# Substitutions in a minibinder against a Campylobacter rhodanese domain-containing protein

The target is a rhodanese domain-containing protein from Campylobacter.

Target sequence: MRKILLLGAAAAMAFAEISTVQVSPEAIKNYEQIVDIRTPAEWMETGVIKGAKTITFNATDKEGFLNELKANVDLKKPVALICRSGRRSAAAAMMIDSPELNIINLDGGMGSLINQGYKTTPYQK

Starting binder sequence: SKEEELEELKKIFEKLASKPPSSDESFKQLLKLYRYAKKHFDNSEDGKKFIKRIQNIIVYFAEKGD

The predicted pose of the binder on its target:
């Protein structure tokens, strides 16, 4: 049991290194580079944040996702990830975590953002 | 020992994976478990298999609950 408490503490320290921001229409203005990691069907359904890149996260191909990021954003600058509710983007941020990357998880996702009154841009391929 | 620690982590995982997380805190516990296992147990076949199991469940719950 005490080893488990130490595990909890170590995991808490690791999570402290992953930037998480509660999403809002105001908060997204702080990020030049927003990536919507949902599926094409979801982008078509709701629209996207103006100026966001659209790159579906596939957990079975982390290297493919990283290559798409590299092609679409400057990885030396902050990159904010958003999904529907924040779970996929939190998982993505954790799985691609690296000392060289500054990944921000936009918690609450597009669902929370839209519920707060944000007007999305129609998805255009 | 490392072997005992891994078995304790497997027990924690089984409890967390037994049903979809009802809260963000439960989902975050799975993420913490993944990162800890990846850091400390990605050096043996048993550890690598465990890490893969955690990853698969995280992805499943993330897609289902999102």
């Amino acid at each position: 049991m005490r080893k488990i408490l130490l595990l909890g503490a170590a995991a808490a320290m690791a999570f402290a290194e992953i930037s998480t921001v509660q999403v809002s229409p105001e908060a997204i203005k702080n990020y030049e580079q927003i990536v919507d990691i949902r599926t094409p069907a979801e982008w078509m359904e709701t629209g996207v944040i103006k100026g966001a890149k659209t790159i579906t996260f596939n957990a079975t191909d982390k290297e493919g996702f990283l290559n798409e990021l590299k092609a679409n954003v400057d990885l030396k600058k902050p990159v904010a990830l958003i999904c529907r509710s924040g779970r996929r983007s939190a998982a993505a941020a954790m799985m691609i975590d690296s000392p060289e990357l500054n990944i921000i998880n936009l918690d609450g996702g597009m669902g929370s953002l839209i519920n707060q009154g944000y007007k999305t841009t129609p998805y255009q391929k | 020992s490392k072997e005992e620690e891994l078995e304790e982590l497997k027990k924690i995982f089984e409890k967390l994976a037994s049903k979809p997380p009802s809260s963000d805190e439960s989902f975050k516990q799975l993420l913490k478990l993944y990162r800890y296992a990846k850091k400390h147990f990605d050096n043996s076949e048993d550890g690598k298999k465990f890490i893969k199991r955690i990853q698969n469940i995280i992805v499943y719950f993330a897609e289902k609950g999102d």

All structures and binding effects described here are computed predictions, and none has been measured.

## S1->T + K32->Y

With S1->T + K32->Y, the binder is expected to bind about as tightly as the starting design. Position 1 makes no lasting contact as either serine or threonine. On helix 2, K32 is similarly unengaged, and the tyrosine only grazes target M94. The starting design remains the running best.

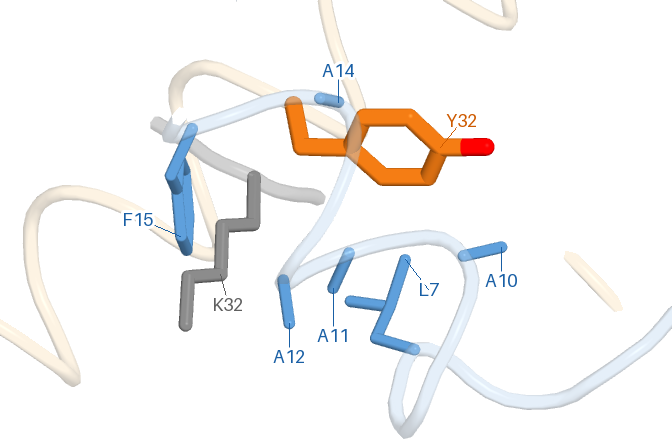
K32->Y with the old side chain in gray, the new one in orange, and target residues including A11, A12 and F15 in blue. Throughout, dashed lines are the polar contacts of just the one model drawn; only those that persist from model to model count as bonds in the text.

## K32->R + Q55->W + F61->W

Introduce K32->R + Q55->W + F61->W and you get a large improvement in predicted binding. R32 gains a salt bridge to target E17. On helix 3, Q55 hydrogen-bonds to the target's A59 backbone and rests against M95, whereas tryptophan gives up that bond to cover A91, M94 and M95, a nonpolar patch suited to a broad ring. Either residue at 61 just brushes target R87. Positions 32 and 55 are the likelier contributors, though neither is isolated. All three substitutions carry forward.

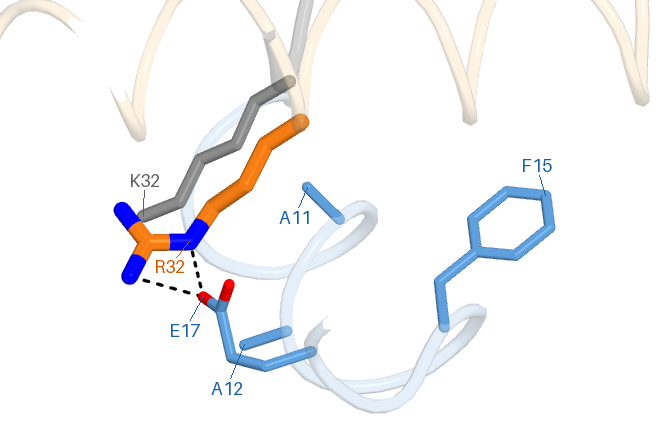
K32->R with target A11, A12, F15 and E17.

## L31->I + V59->S + D66->W

The binder with L31->I + V59->S + D66->W is predicted to bind far less avidly than the running best. Before the change, L31 lies against target M94, V59 meets target A59, and the C-terminal D66 makes hydrogen bonds and salt bridges along the target's R84 to R88 segment. The mutant cannot be placed reliably on the target, so there are no new contacts to explain the loss, and it is dropped.

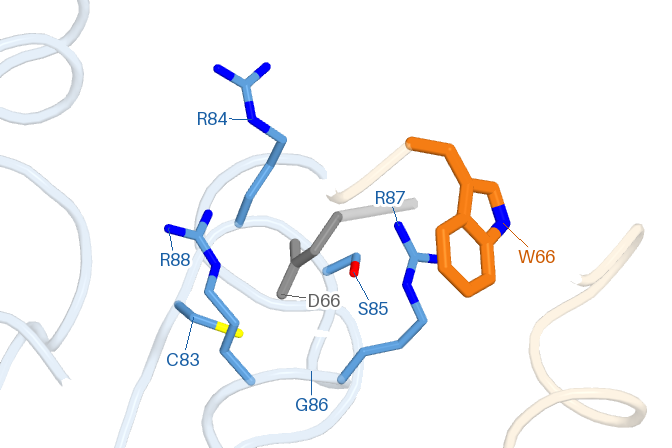
D66->W with the target segment from C83 to R88.

## R35->L + Y36->M + K39->I

With R35->L + Y36->M + K39->I, all on helix 2, the binder is expected to bind less tightly. R35 lies across target F15 and M94, hydrogen-bonds to the A16 backbone and pairs with D97. Leucine offers only nonpolar contact, with target A14 and F15. Position 36 moves from target A10 and F15 to L7 and A11, while 39 stays unengaged. Losing the arginine's polar interactions is a plausible cause, and the running best stands.

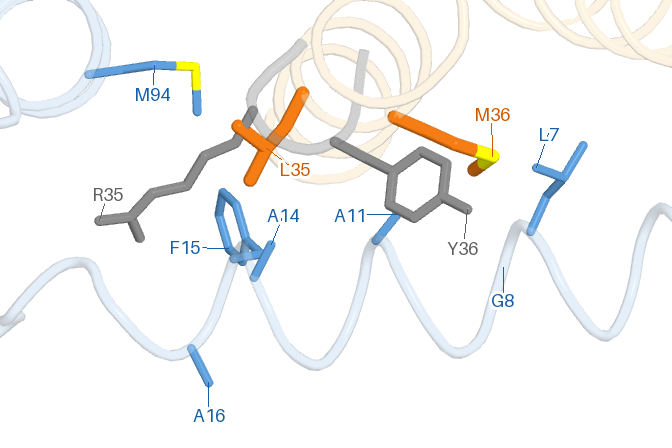
R35->L + Y36->M with target residues including L7, A11, F15 and M94.

## E8->K + K39->R + D66->S

Introduce E8->K + K39->R + D66->S and there is no real shift in computed binding. Positions 8 and 39 have no stable partner before or after. S66 loses the aspartate's salt bridges to target R84 and R88 but still hydrogen-bonds to both residues. The charge at 66 may therefore matter less than its contacts suggest. The mutant is not kept.

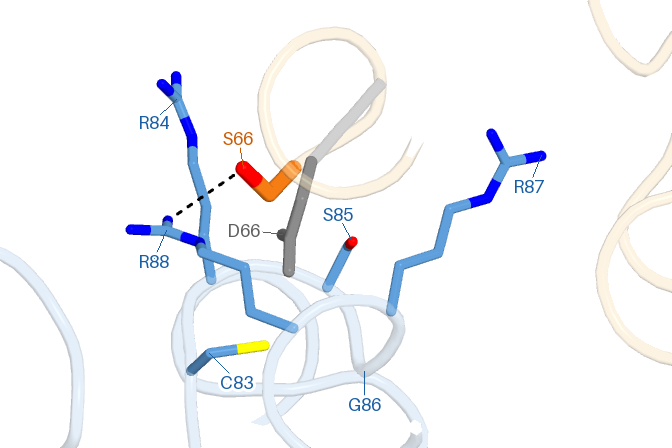
D66->S with target residues C83 through R88.

## Y34->H + N43->D + D66->P

The binder with Y34->H + N43->D + D66->P should, by prediction, bind about as avidly as the running best. H34 keeps the tyrosine's contact with target M94, and loop position 43 stays out of the interface. Proline replaces the polar network of D66 with simple packing against target S85 and R87. The binder also shifts, gaining hydrogen bonds from W55 to the target's A59 backbone and from its K64 backbone to target R84, which may compensate. The running best is unchanged.

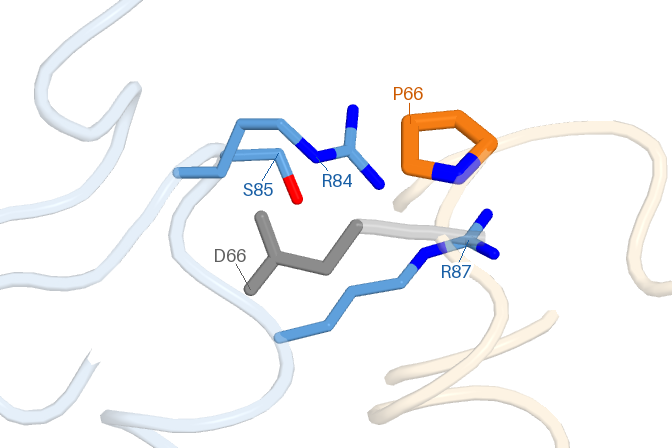
D66->P with target R84, S85 and R87, the old binder overlaid on the new pose.

## N43->D + W55->K + D66->P

With N43->D + W55->K + D66->P, the binder is expected to bind much less tightly. K55 reaches target A59 and M95 but lacks the tryptophan's hold on A91 and M94, and binder L31 loses M94 too. D43 remains unengaged, while P66 touches target S85 and R87. Those two substitutions are tolerated alongside Y34->H, which points to W55->K as the cause, probably because a flexible, charged side chain covers the nonpolar patch poorly. The mutant is discarded.

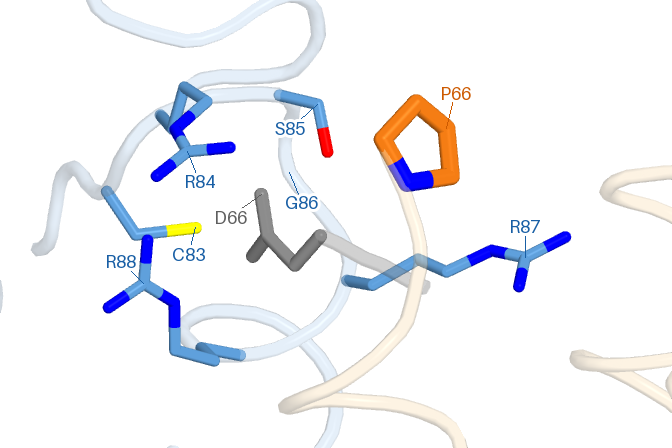
D66->P with the target's C83 to R88 segment.

## R35->K + E63->M + G65->F

Introduce R35->K + E63->M + G65->F and modelled binding improves. K35 preserves the salt bridge to target D97 and the contact with M94, while its hydrogen bond moves from the A16 backbone to that of E17. On helix 3, E63 hardly reaches target A59, but methionine settles against target F57 and R88. F65 gives up the glycine's backbone hydrogen bond to target R84 and only skims R87. The new packing at 63 is an attractive explanation, though untested alone. This mutant becomes the running best.

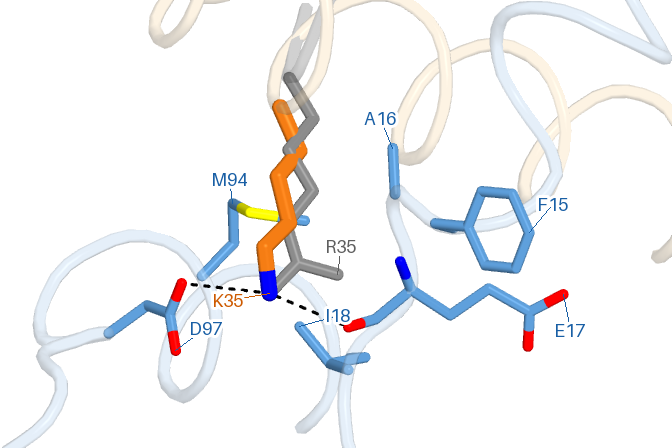
R35->K with target residues including A16, E17, M94 and D97.

## E5->F + F27->Q + K35->Y

The binder with E5->F + F27->Q + K35->Y is predicted to bind less avidly than the running best. On helix 1, F5 finds new contacts with target L5 and A9. On helix 2, Q27 stays against target R87 and adds a hydrogen bond to its backbone. Y35 still touches target A16 and M94, but the D97 salt bridge and the bond to the E17 backbone disappear. That loss may outweigh the gains, though removing the ring at 27 could also contribute. Nothing carries forward.

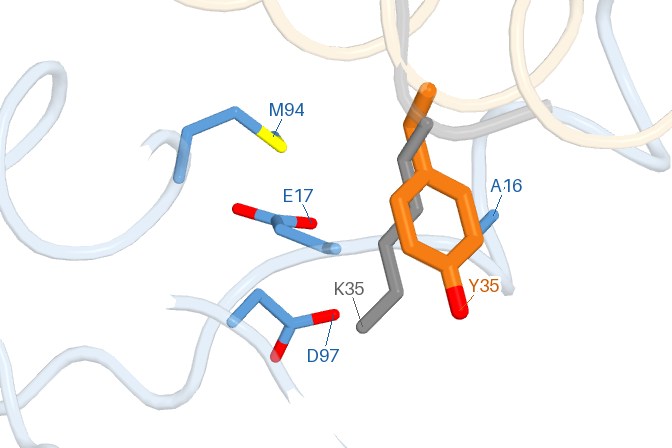
K35->Y with target A16, E17, M94 and D97.

## K35->V + W61->E

With K35->V + W61->E, the binder is expected to bind less tightly. Of the lysine's target partners, the short, uncharged valine keeps only M94. E61 turns a glancing contact with target R87 into a salt bridge, yet the mutant still falls behind and is set aside. Again, the result suggests that position 35 needs reach and a positive charge.

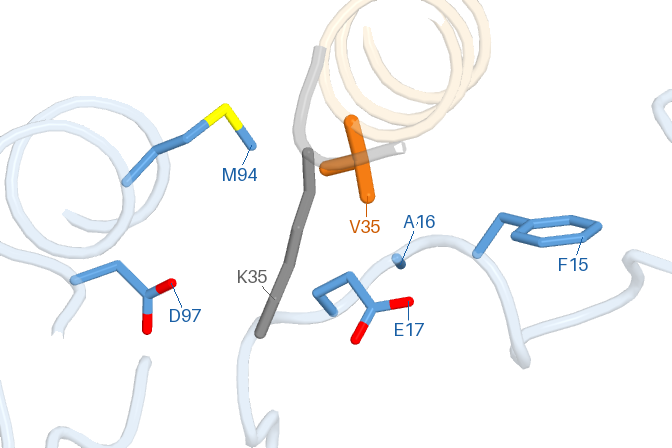
K35->V with target F15, A16, E17, M94 and D97.

## K15->E + D66->P

Introduce K15->E + D66->P and predicted binding stays about where it is. Binder position 15 has no persistent contact with either charge. P66 merely rests on target R88, without the aspartate's salt bridge to that residue or its hydrogen bonds to S85 and G86. The terminal network again looks dispensable, but the running best keeps its place.

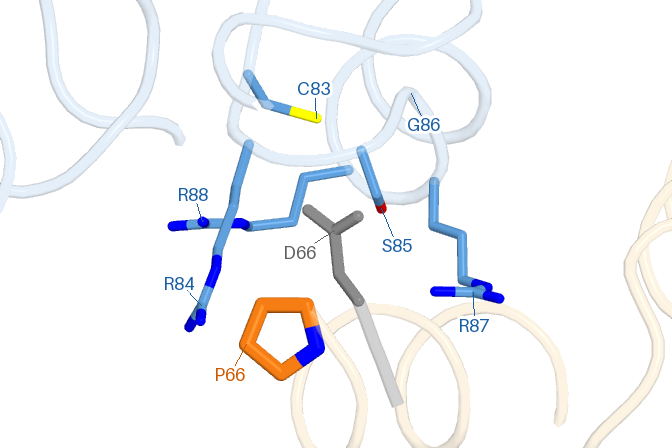
D66->P with target residues including S85, G86 and R88.

## Y36->W + F65->W + D66->T

The binder with Y36->W + F65->W + D66->T is expected to bind less avidly than the running best. W36 meets target A12 and M13 just as the tyrosine does, and W65 makes fuller contact with target R87. T66, however, only grazes target R84, S85 and R88. Since other mutants shed the D66 network without penalty, these contacts do not clearly explain the decline. The substitutions are not retained.

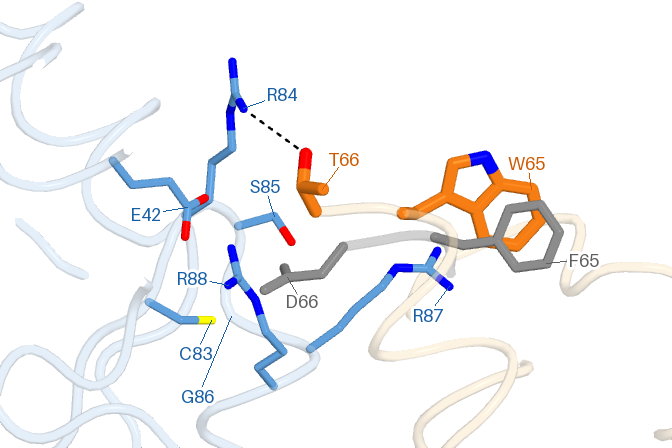
F65->W + D66->T with target E42 and C83 through R88.

## E8->Q + K35->A + D66->S

With E8->Q + K35->A + D66->S, the binder is expected to bind far less tightly. Q8 brushes target K3 and L5, and S66 holds on to target R88 alone. A35 keeps target M94 but loses A16, E17 and D97. The binder shifts, and its R32 no longer lies against target E17. Because D66->S is tolerated in an earlier background, truncating K35 is the leading suspect. The mutant is dropped.

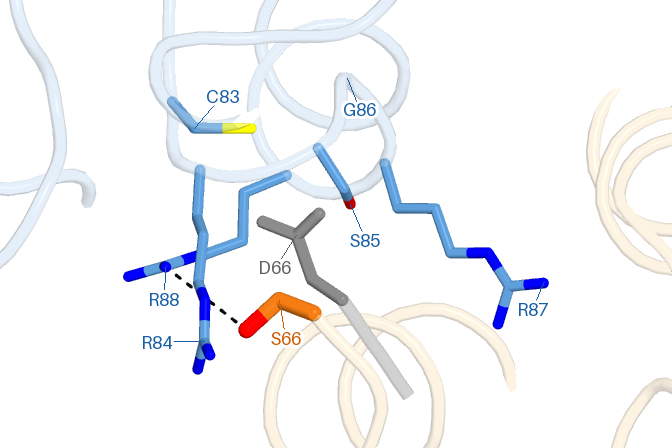
D66->S with the target stretch from C83 to R88.

## P21->A + W61->F

Introduce P21->A + W61->F and you get an improvement in computed binding. In the loop before helix 2, P21 makes only marginal contact with target R87, whereas A21 hydrogen-bonds to it through the binder backbone. Removing the proline ring may let the loop adjust to the arginine. Position 61 returns to its original phenylalanine and still only skims R87. The two effects cannot be separated, and both substitutions enter the running best.

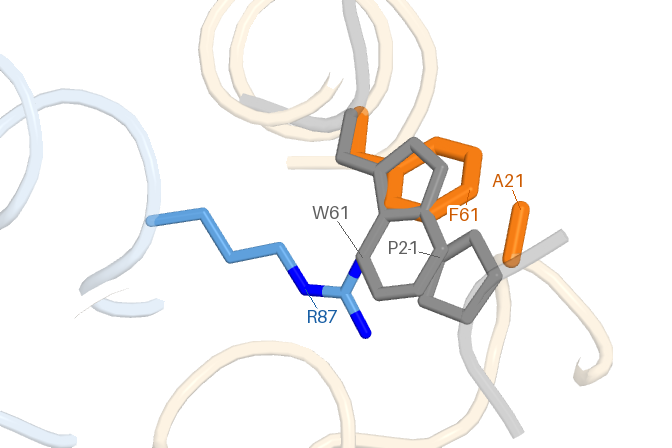
P21->A + W61->F with target R87.

## E5->K + D24->Q + R32->N

The binder with E5->K + D24->Q + R32->N should, by prediction, bind less avidly than the running best. Position 5 loses a faint contact with target A9. On helix 2, Q24 trades the salt bridge with target R87 for hydrogen bonds to R87 and D107. The shorter, neutral N32 loses the salt bridge to target E17, and binder K35 releases the E17 backbone. Either missing charge pair could account for the decline, and the running best stands.

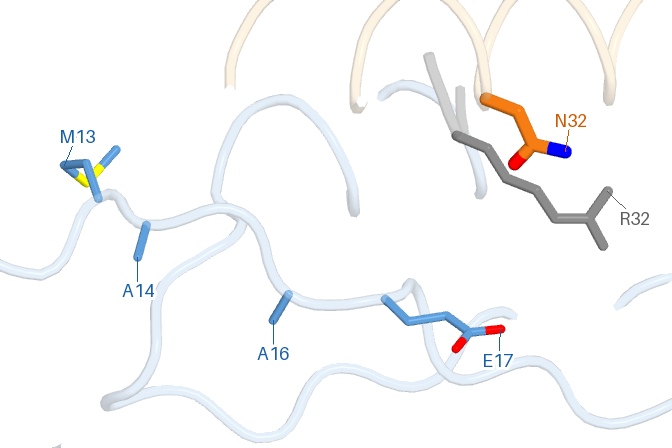
R32->N with target M13, A14, A16 and E17.

## K11->Q + F27->Q + D66->Y

With K11->Q + F27->Q + D66->Y, the binder is expected to bind much less tightly. Q11 removes a positive charge near target R2, which ought to be harmless, but Q27 largely loses the phenylalanine's packing against target R87. Y66 leans on target E42 and R88 with none of the aspartate's polar bonds, and the binder shifts. A bulky terminus may fit poorly here, although the change at 27 could share the blame. The mutant is not kept.

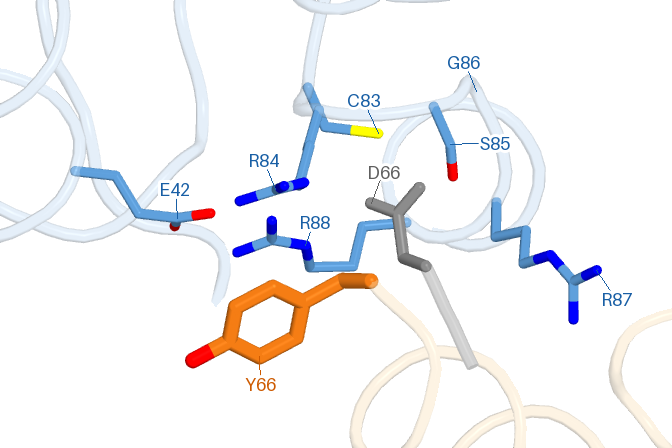
D66->Y with target E42 and C83 through R88.

## The overall best and what this target wants

The overall best carries P21->A + K32->R + R35->K + Q55->W + E63->M + G65->F. It is predicted to bind far better than the starting design, with a confidently modelled interface.

Final binder sequence: SKEEELEELKKIFEKLASKPASSDESFKQLLRLYKYAKKHFDNSEDGKKFIKRIWNIIVYFAMKFD

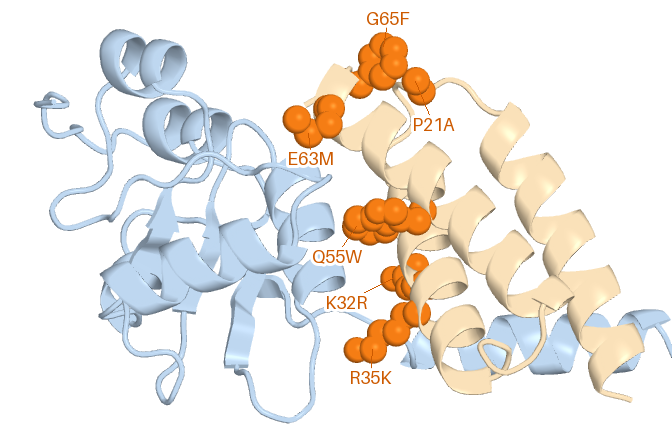
The whole final complex, with the target in pale blue, the binder in pale orange and side chains that differ from the start as orange spheres.

The predictions favor a nonpolar center flanked by complementary charges. The best-supported choices are tryptophan at binder position 55, covering target A91, M94 and M95, and lysine or arginine at 35, lying along target M94 and pairing with D97. Binder L31 and Y34 add packing on M94. With less direct evidence, the predictions also favor arginine at 32 for target E17 and methionine at 63 for target F57 and R88. Around target R87, they favor an acid at 24, an aromatic ring at 27 and alanine at 21, which bonds through its backbone.

The main things to avoid are lysine at 55 and an uncharged residue at 35, since every mutant carrying either is predicted to bind more weakly. At 66, serine and proline can be tolerated despite the aspartate's rich contacts, while tryptophan and tyrosine appear only in mutants with large predicted losses. Because every mutant combines substitutions, these preferences remain inferences.